Biochemist: Which surface of the target does this nanobody cover? The target is a DUF3168 domain-containing protein from Betaproteobacteria, possibly just one domain of it.

Target: MADPLAWEMALTRAEFLRLLPVAVGDAPFRIDGDGIVSNGGPPPWRIRLEDRPPRAFGPVGIPVLAVTLEVDADGAARDAFIARFLLGYQRAGG

Starting nanobody: QVQLVESGGGLVQVGGSLRLSCVVSGSVSSLIIMGWYRQAPGKRREMVADISSGGITEYAGSVKGRFTISRDNAKKTSYLQMNNVKPEDTGVYYCRLYGIIMYWGQGTQVTVSS

Predicted structure:
Amino acid sequence: MADPLAWEMALTRAEFLRLLPVAVGDAPFRIDGDGIVSNGGPPPWRIRLEDRPPRAFGPVGIPVLAVTLEVDADGAARDAFIARFLLGYQRAGG
Amino acid sequence: QVQLVESGGGLVQVGGSLRLSCVVSGSVSSLIIMGWYRQAPGKRREMVADISSGGITEYAGSVKGRFTISRDNAKKTSYLQMNNVKPEDTGVYYCRLYGIIMYWGQGTQVTVSS
Repeated sequence: MADPLAWEMALTRAEFLRLLPVAVGDAPFRIDGDGIVSNGGPPPWRIRLEDRPPRAFGPVGIPVLAVTLEVDADGAARDAFIARFLLGYQRAGG
Repeated sequence: QVQLVESGGGLVQVGGSLRLSCVVSGSVSSLIIMGWYRQAPGKRREMVADISSGGITEYAGSVKGRFTISRDNAKKTSYLQMNNVKPEDTGVYYCRLYGIIMYWGQGTQVTVSS
């Protein structure tokens, strides 16, 4: 079992989900409440989302979404998935 | 990947001044807010100051009037000017980056001595 990875993202849940297909390489998945599960592999993965209180900054709130990722892979396959996943969100932001 | 490099920490006398710097390196898409947090031994990490890309700032009440946050967007750098420091300011100071993915620095120690 690979250790889970966690981040906080300045995205709403809806924005996270909109970007997710590209971030996971157009692999099919299903959404089950706060959980998102790949439909198999390679590699199988699971994401859990938690909406956190927005960060207030002047008159606006910055969304805060806690994201936990589990990837059922090791070594290079795991690293490649994680790199693609993060790139999908880094590029979309810019 | 993305790295936050903090500098400027160290020993400072009560009533003195210290300037912390945090440089963001690596590929980041957008820097919405850059900030500083601190953690004293045995305490929770707490917000000290935040600054938006447009220059809007927020401060913890305990540091208002003594600390000033600023940023240089071209250099992707934030600065925390600490003036009139108190023993309560002792702790590890962490740079925080609010892009789409949020990052923490490794921390820099500030020790206020009499």

Structural biologist: It covers a strand and loop from W7 to L11, a helical stretch from L86 to G93, and the strands and loops from R55 to V64. The binder's CDR3 pairs with the first stretch through backbone hydrogen bonds and leans on the helix, CDR2 lies against target F57, and CDR1 reaches both F57 and the helix. Numbering is sequential along each chain, without an antibody scheme. Every structure and effect on binding here comes from computation, not experiment.

Biochemist: Call the best design so far the reference. The first candidate is G99A, at a CDR3 glycine that grazes target A10. How does it bind compared with the reference?

Structural biologist: It is predicted to bind more tightly and becomes the reference. Alanine also only grazes A10, so contacts don't explain the gain. It may steady the loop, being less flexible than glycine.

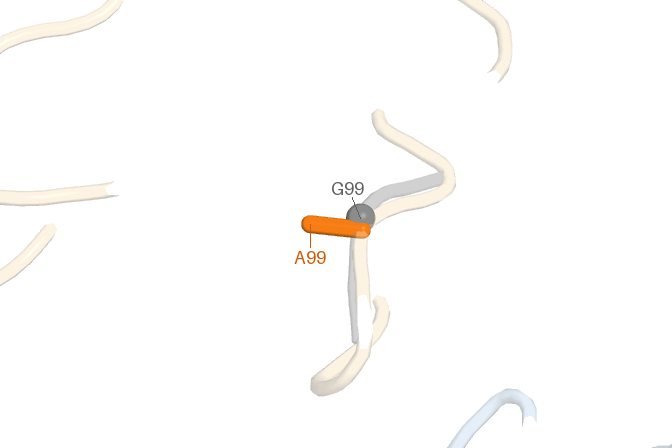
G99A, with the old residue gray and the new orange; target residues, blue in close-ups, are too distant to appear here. The close-ups each come from a single predicted structure, whose polar contacts are dashed; the text follows the consensus of the predictions, so the two can differ.

Biochemist: Binder S27 brushes target Q90, R96 forms a salt bridge with target E8, and M102 bonds to E8's backbone while resting on E8, A10 and V64. Does S27Y/R96K/M102V hurt or help?

Structural biologist: Neither, by prediction, so the reference stays. Y27 still brushes Q90, K96 has no lasting contact, and V102 holds only E8, backbone bond included. The lost contacts may be dispensable, or the mutations may offset one another.

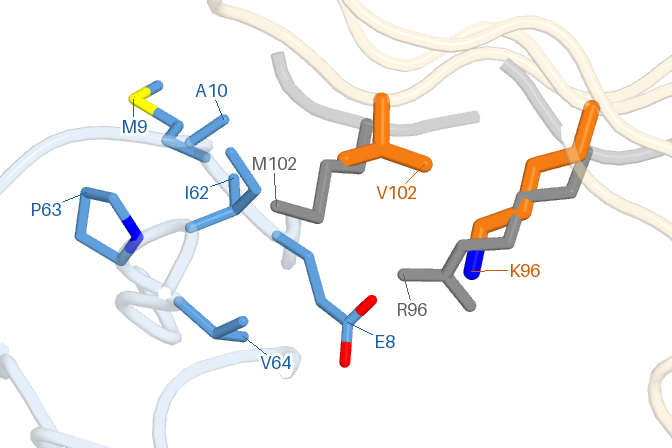
R96K/M102V near target E8, M9, A10 and V64.

Biochemist: Binder A99 skims target A10, while I101 nestles among target W7, M9, L86, Y89 and Q90. True or false: A99M/I101F costs some binding.

Structural biologist: True, the predicted loss is large, and no reliable pose emerges. Phenylalanine may overfill the space between strand and helix, though the methionine could also be responsible.

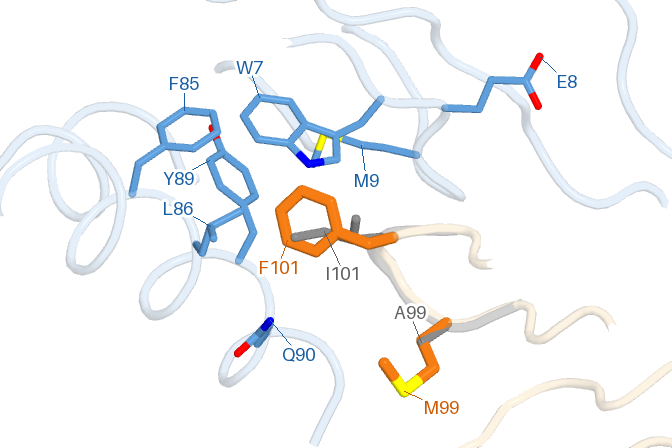
A99M/I101F with target W7, M9, L86, Y89 and Q90.

Biochemist: S30, in CDR1, has no consistent target contact. Does S30N do anything to binding at all?

Structural biologist: Not really; it is computed to be neutral and isn't kept. Asparagine reaches target G93 at the helix end, but that apparently adds little.

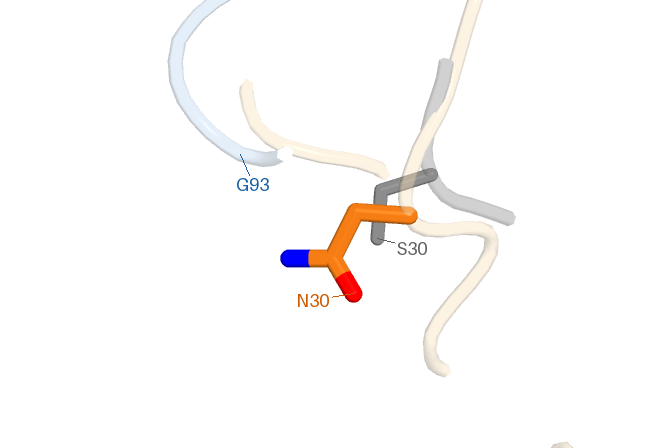
S30N beside target G93.

Biochemist: Binder S29 hydrogen-bonds to the backbone of target Q90, and Y98 in CDR3 rests against target R55. Tell me plainly whether S29R/Y98F helps or harms.

Structural biologist: It harms predicted binding, and the binder's placement becomes uncertain. Arginine may be too bulky beside the helix, or the tyrosine hydroxyl may matter near R55; this pair can't separate the two.

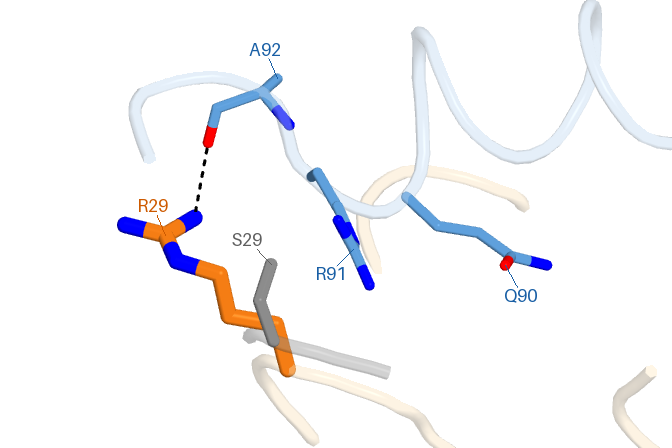
S29R by target Q90, R91 and A92.

Biochemist: Back to binder M102, which pairs with target E8's backbone and touches E8, A10 and V64. Describe how M102F compares with the reference.

Structural biologist: It binds more tightly in the model and is carried forward with G99A. Phenylalanine keeps those contacts and adds target M9, while binder I32 gains target I62. The flat, rigid ring probably fills this largely nonpolar patch better.

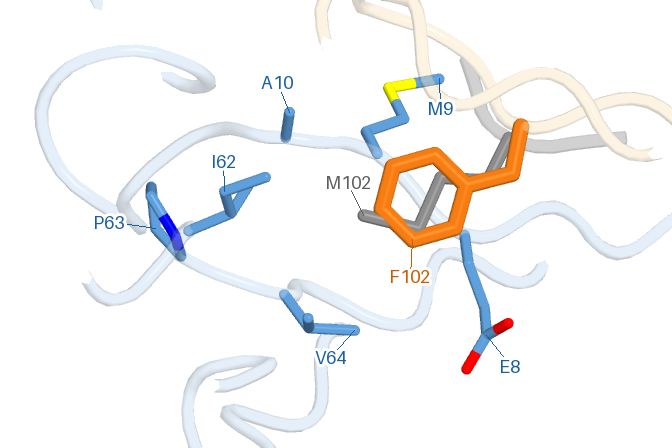
M102F among target E8, M9, A10, I62 and V64.

Biochemist: In this reference, binder S29 still bonds to target Q90's backbone, and Y98 both touches and hydrogen-bonds to target R55. Say whether S29I/Y98Q hurts or helps.

Structural biologist: It hurts badly in the prediction, leaving no trustworthy arrangement to inspect. Isoleucine lacks serine's hydroxyl and glutamine lacks an aromatic face to lay against arginine, so either could contribute.

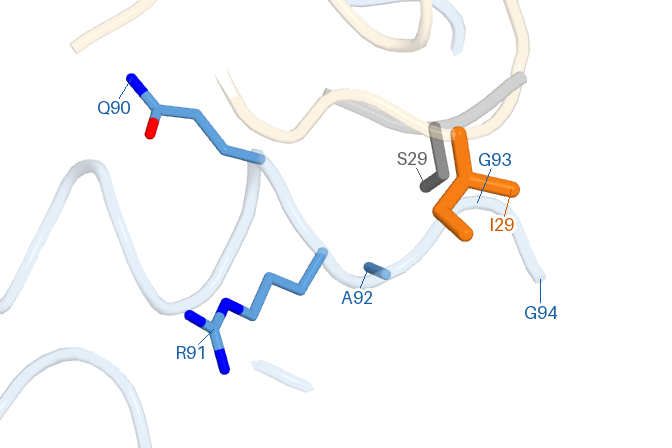
S29I, laid onto the earlier design's pose, with target Q90 through G94.

Biochemist: D50 and S52 in CDR2 both lie against target F57, and binder Y98 holds target R55. True or false: D50Y/S52E/Y98W gives up binding.

Structural biologist: True, a great deal is expected to go, and the complex can't be modelled with confidence. All three side chains grow, which suggests crowding around R55 and F57 without singling out one mutation.

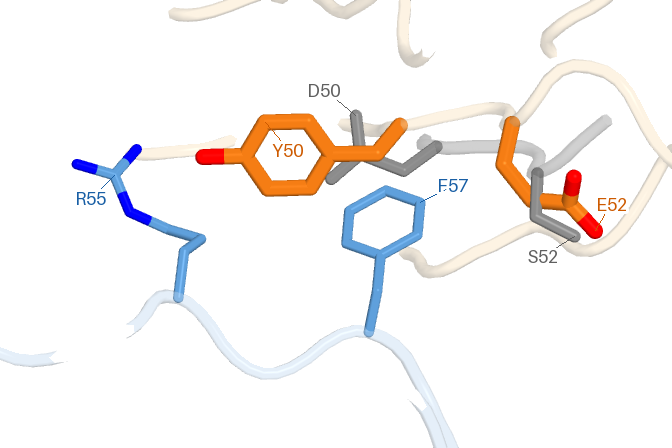
D50Y/S52E facing target R55 and F57.

Biochemist: I100 in CDR3 pairs with target A10's backbone and contacts L11, Y89 and G93. Does I100V change anything?

Structural biologist: Not really; predicted binding is about the same, and isoleucine stays. Valine loses G93 but keeps the backbone bond, L11 and Y89, which seem to be enough.

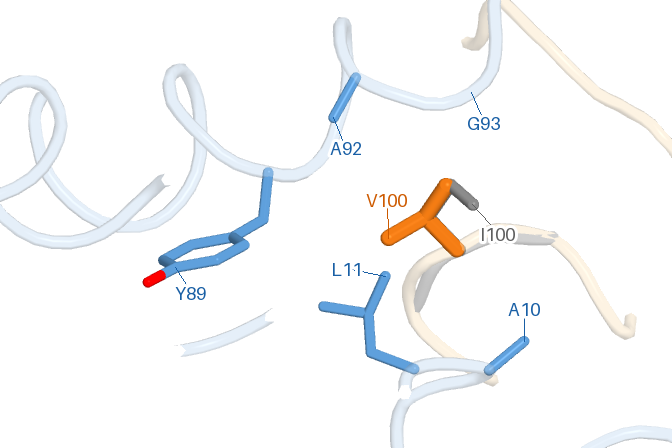
I100V with target A10, L11, Y89 and G93.

Biochemist: S30I/I100F changes that same isoleucine along with binder S30, which now touches target G93 and bonds to its backbone. Plainly, help or harm?

Structural biologist: Harm, and by a wide computed margin. F100 keeps the A10 bond but trades target Y89 for A92, I30 hardly reaches G93, and binder S29 loses its bond to Q90. The added bulk may push CDR1 off the helix end, though I can't apportion the blame.

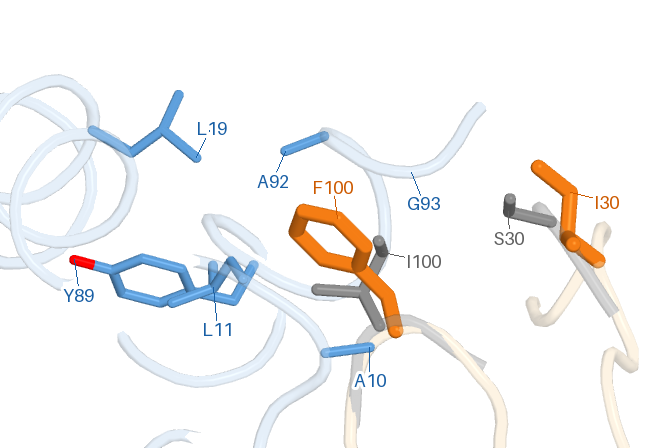
S30I/I100F with target A10, L11, Y89, A92 and G93.

Biochemist: Binder I101 sits among target W7, M9, L86 and Y89. How does the I101T candidate bind relative to the reference?

Structural biologist: Far more weakly, the prediction says, with no dependable pose. Threonine is smaller and polar, so it probably underfills this hydrophobic pocket and pays to bury a hydroxyl.

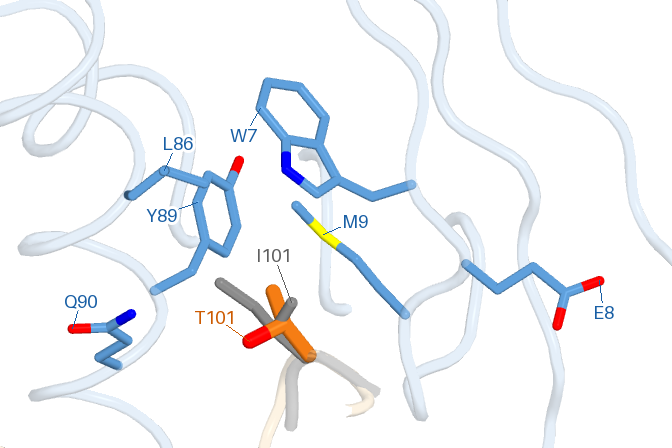
I101T amid target W7, M9, L86 and Y89.

Biochemist: Binder F102 covers target E8, M9, A10 and V64, with its backbone bonded to E8. Does F102W hurt or help?

Structural biologist: It hurts modelled binding severely. The pose is too uncertain to give contacts, but the larger indole may not fit where a phenyl ring does.

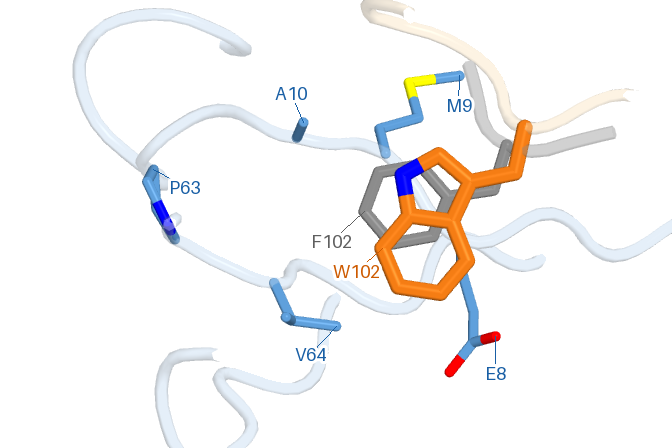
F102W near target E8, M9, A10 and V64.

Biochemist: F102Y adds just a hydroxyl to the ring on that patch. True or false: it costs binding.

Structural biologist: True, and the expected loss is again large, with no convincing placement. The hydroxyl may clash or be buried without a partner. Since methionine is tolerated, as is valine alongside other mutations, the site seems to suit nonpolar groups no larger than phenylalanine.

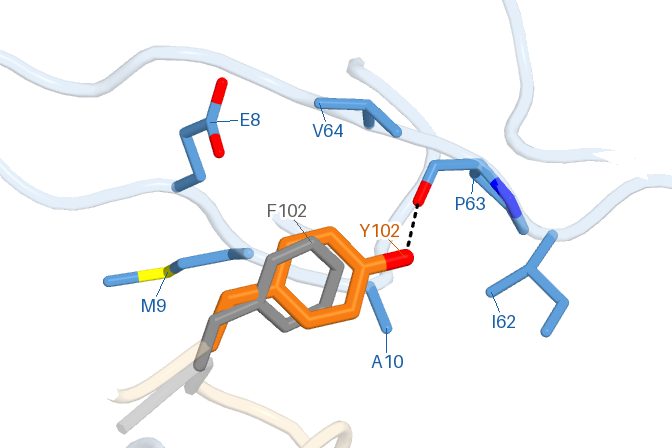
F102Y near target E8, A10, I62, P63 and V64.

Biochemist: I33 in CDR1 touches target F57 and I62, and S52 in CDR2 touches F57. Does I33V/S52T do anything to binding?

Structural biologist: Yes, it strengthens predicted binding, and both mutations join the reference. V33 keeps only F57, and T52 meets target V60 instead. Binder Y98 gains F57 and I62, while binder I56 loses F57. Trimming residue 33 may make room for the tyrosine, but neither mutation is isolated.

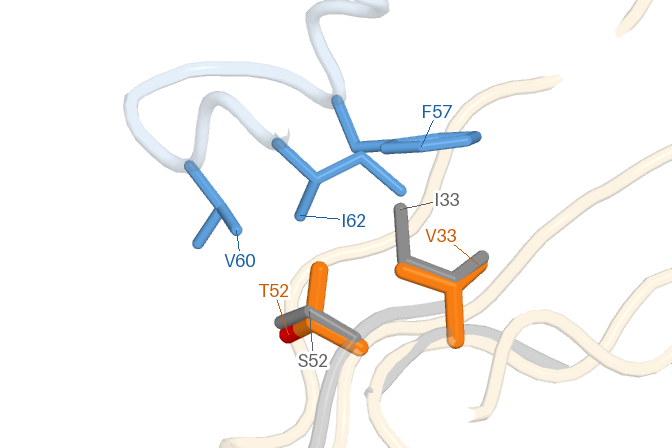
I33V/S52T with target F57, V60 and I62.

Biochemist: Binder S30 now only skims target G93. Tell me plainly whether S30N helps or harms in this setting.

Structural biologist: Neither, really, as computed, so serine stays. Asparagine rests on G93 and hydrogen-bonds to the backbones of target A92 and G93. Such bonds may merely replace ones to water.

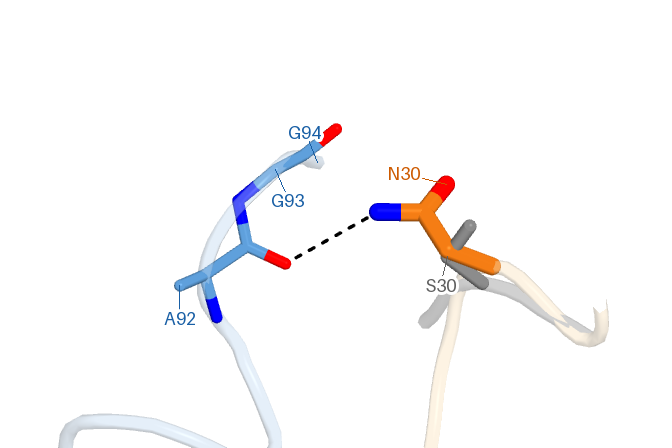
S30N alongside target A92, G93 and G94.

Biochemist: Binder S29 shares a backbone hydrogen bond with target Q90, S30 skims G93, and L31 has no persistent target contact. Describe how S29G/S30N/L31I compares with the reference.

Structural biologist: It is predicted to bind more tightly and becomes the reference. G29 only brushes target Q90, G93 and G94, N30 bonds backbone to backbone with G93, and I31 stays uninvolved. Binder I100 gains target A92, and binder V2 loses Q90. Since S30N alone is neutral, the gain likely needs at least one of its neighbours; perhaps glycine lets the loop settle differently.

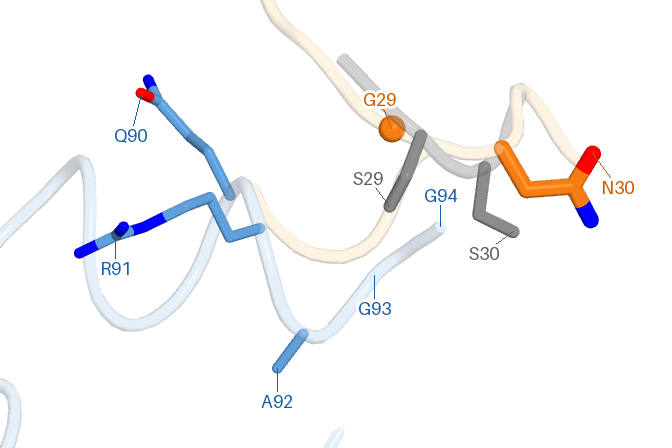
S29G/S30N with target Q90 through G94.

Biochemist: Which design comes out best overall?

Structural biologist: That one, carrying S29G/S30N/L31I/I33V/S52T/G99A/M102F. Its predicted binding is far better than the starting nanobody's, and its interface is modelled with confidence.

Final nanobody: QVQLVESGGGLVQVGGSLRLSCVVSGSVGNIIVMGWYRQAPGKRREMVADITSGGITEYAGSVKGRFTISRDNAKKTSYLQMNNVKPEDTGVYYCRLYAIIFYWGQGTQVTVSS

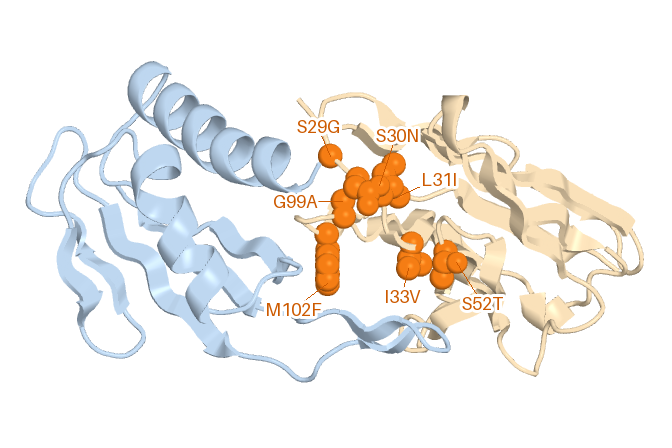
The whole final complex, with the target pale blue, the binder pale orange and side chains that differ from the start as orange spheres.

Biochemist: So what does this target want from a binder?

Structural biologist: The predictions favor a CDR3 that pairs its backbone with target E8 and A10 and presents closely sized hydrophobic side chains. That means isoleucine or valine at 100, isoleucine at 101 against target W7 and M9, and phenylalanine at 102, with alanine preferred to glycine at 99. Binder Y103 hydrogen-bonds to target Q90, and R96 bridges to target E8, though that bridge may be dispensable.

Around target R55, F57 and I62, they favor keeping binder Y98 with compact neighbours: V33, D50 and T52. At the helix end, they favor a small residue at 29, best as glycine together with N30 and I31.

They disfavor threonine at 101 and tyrosine or tryptophan at 102 most clearly, since each fares poorly alone. Combinations that enlarge 29 while replacing Y98, add bulk at 50, 52 and 98, or put phenylalanine at 100 or 101 are also best avoided, though there the responsible mutation is uncertain.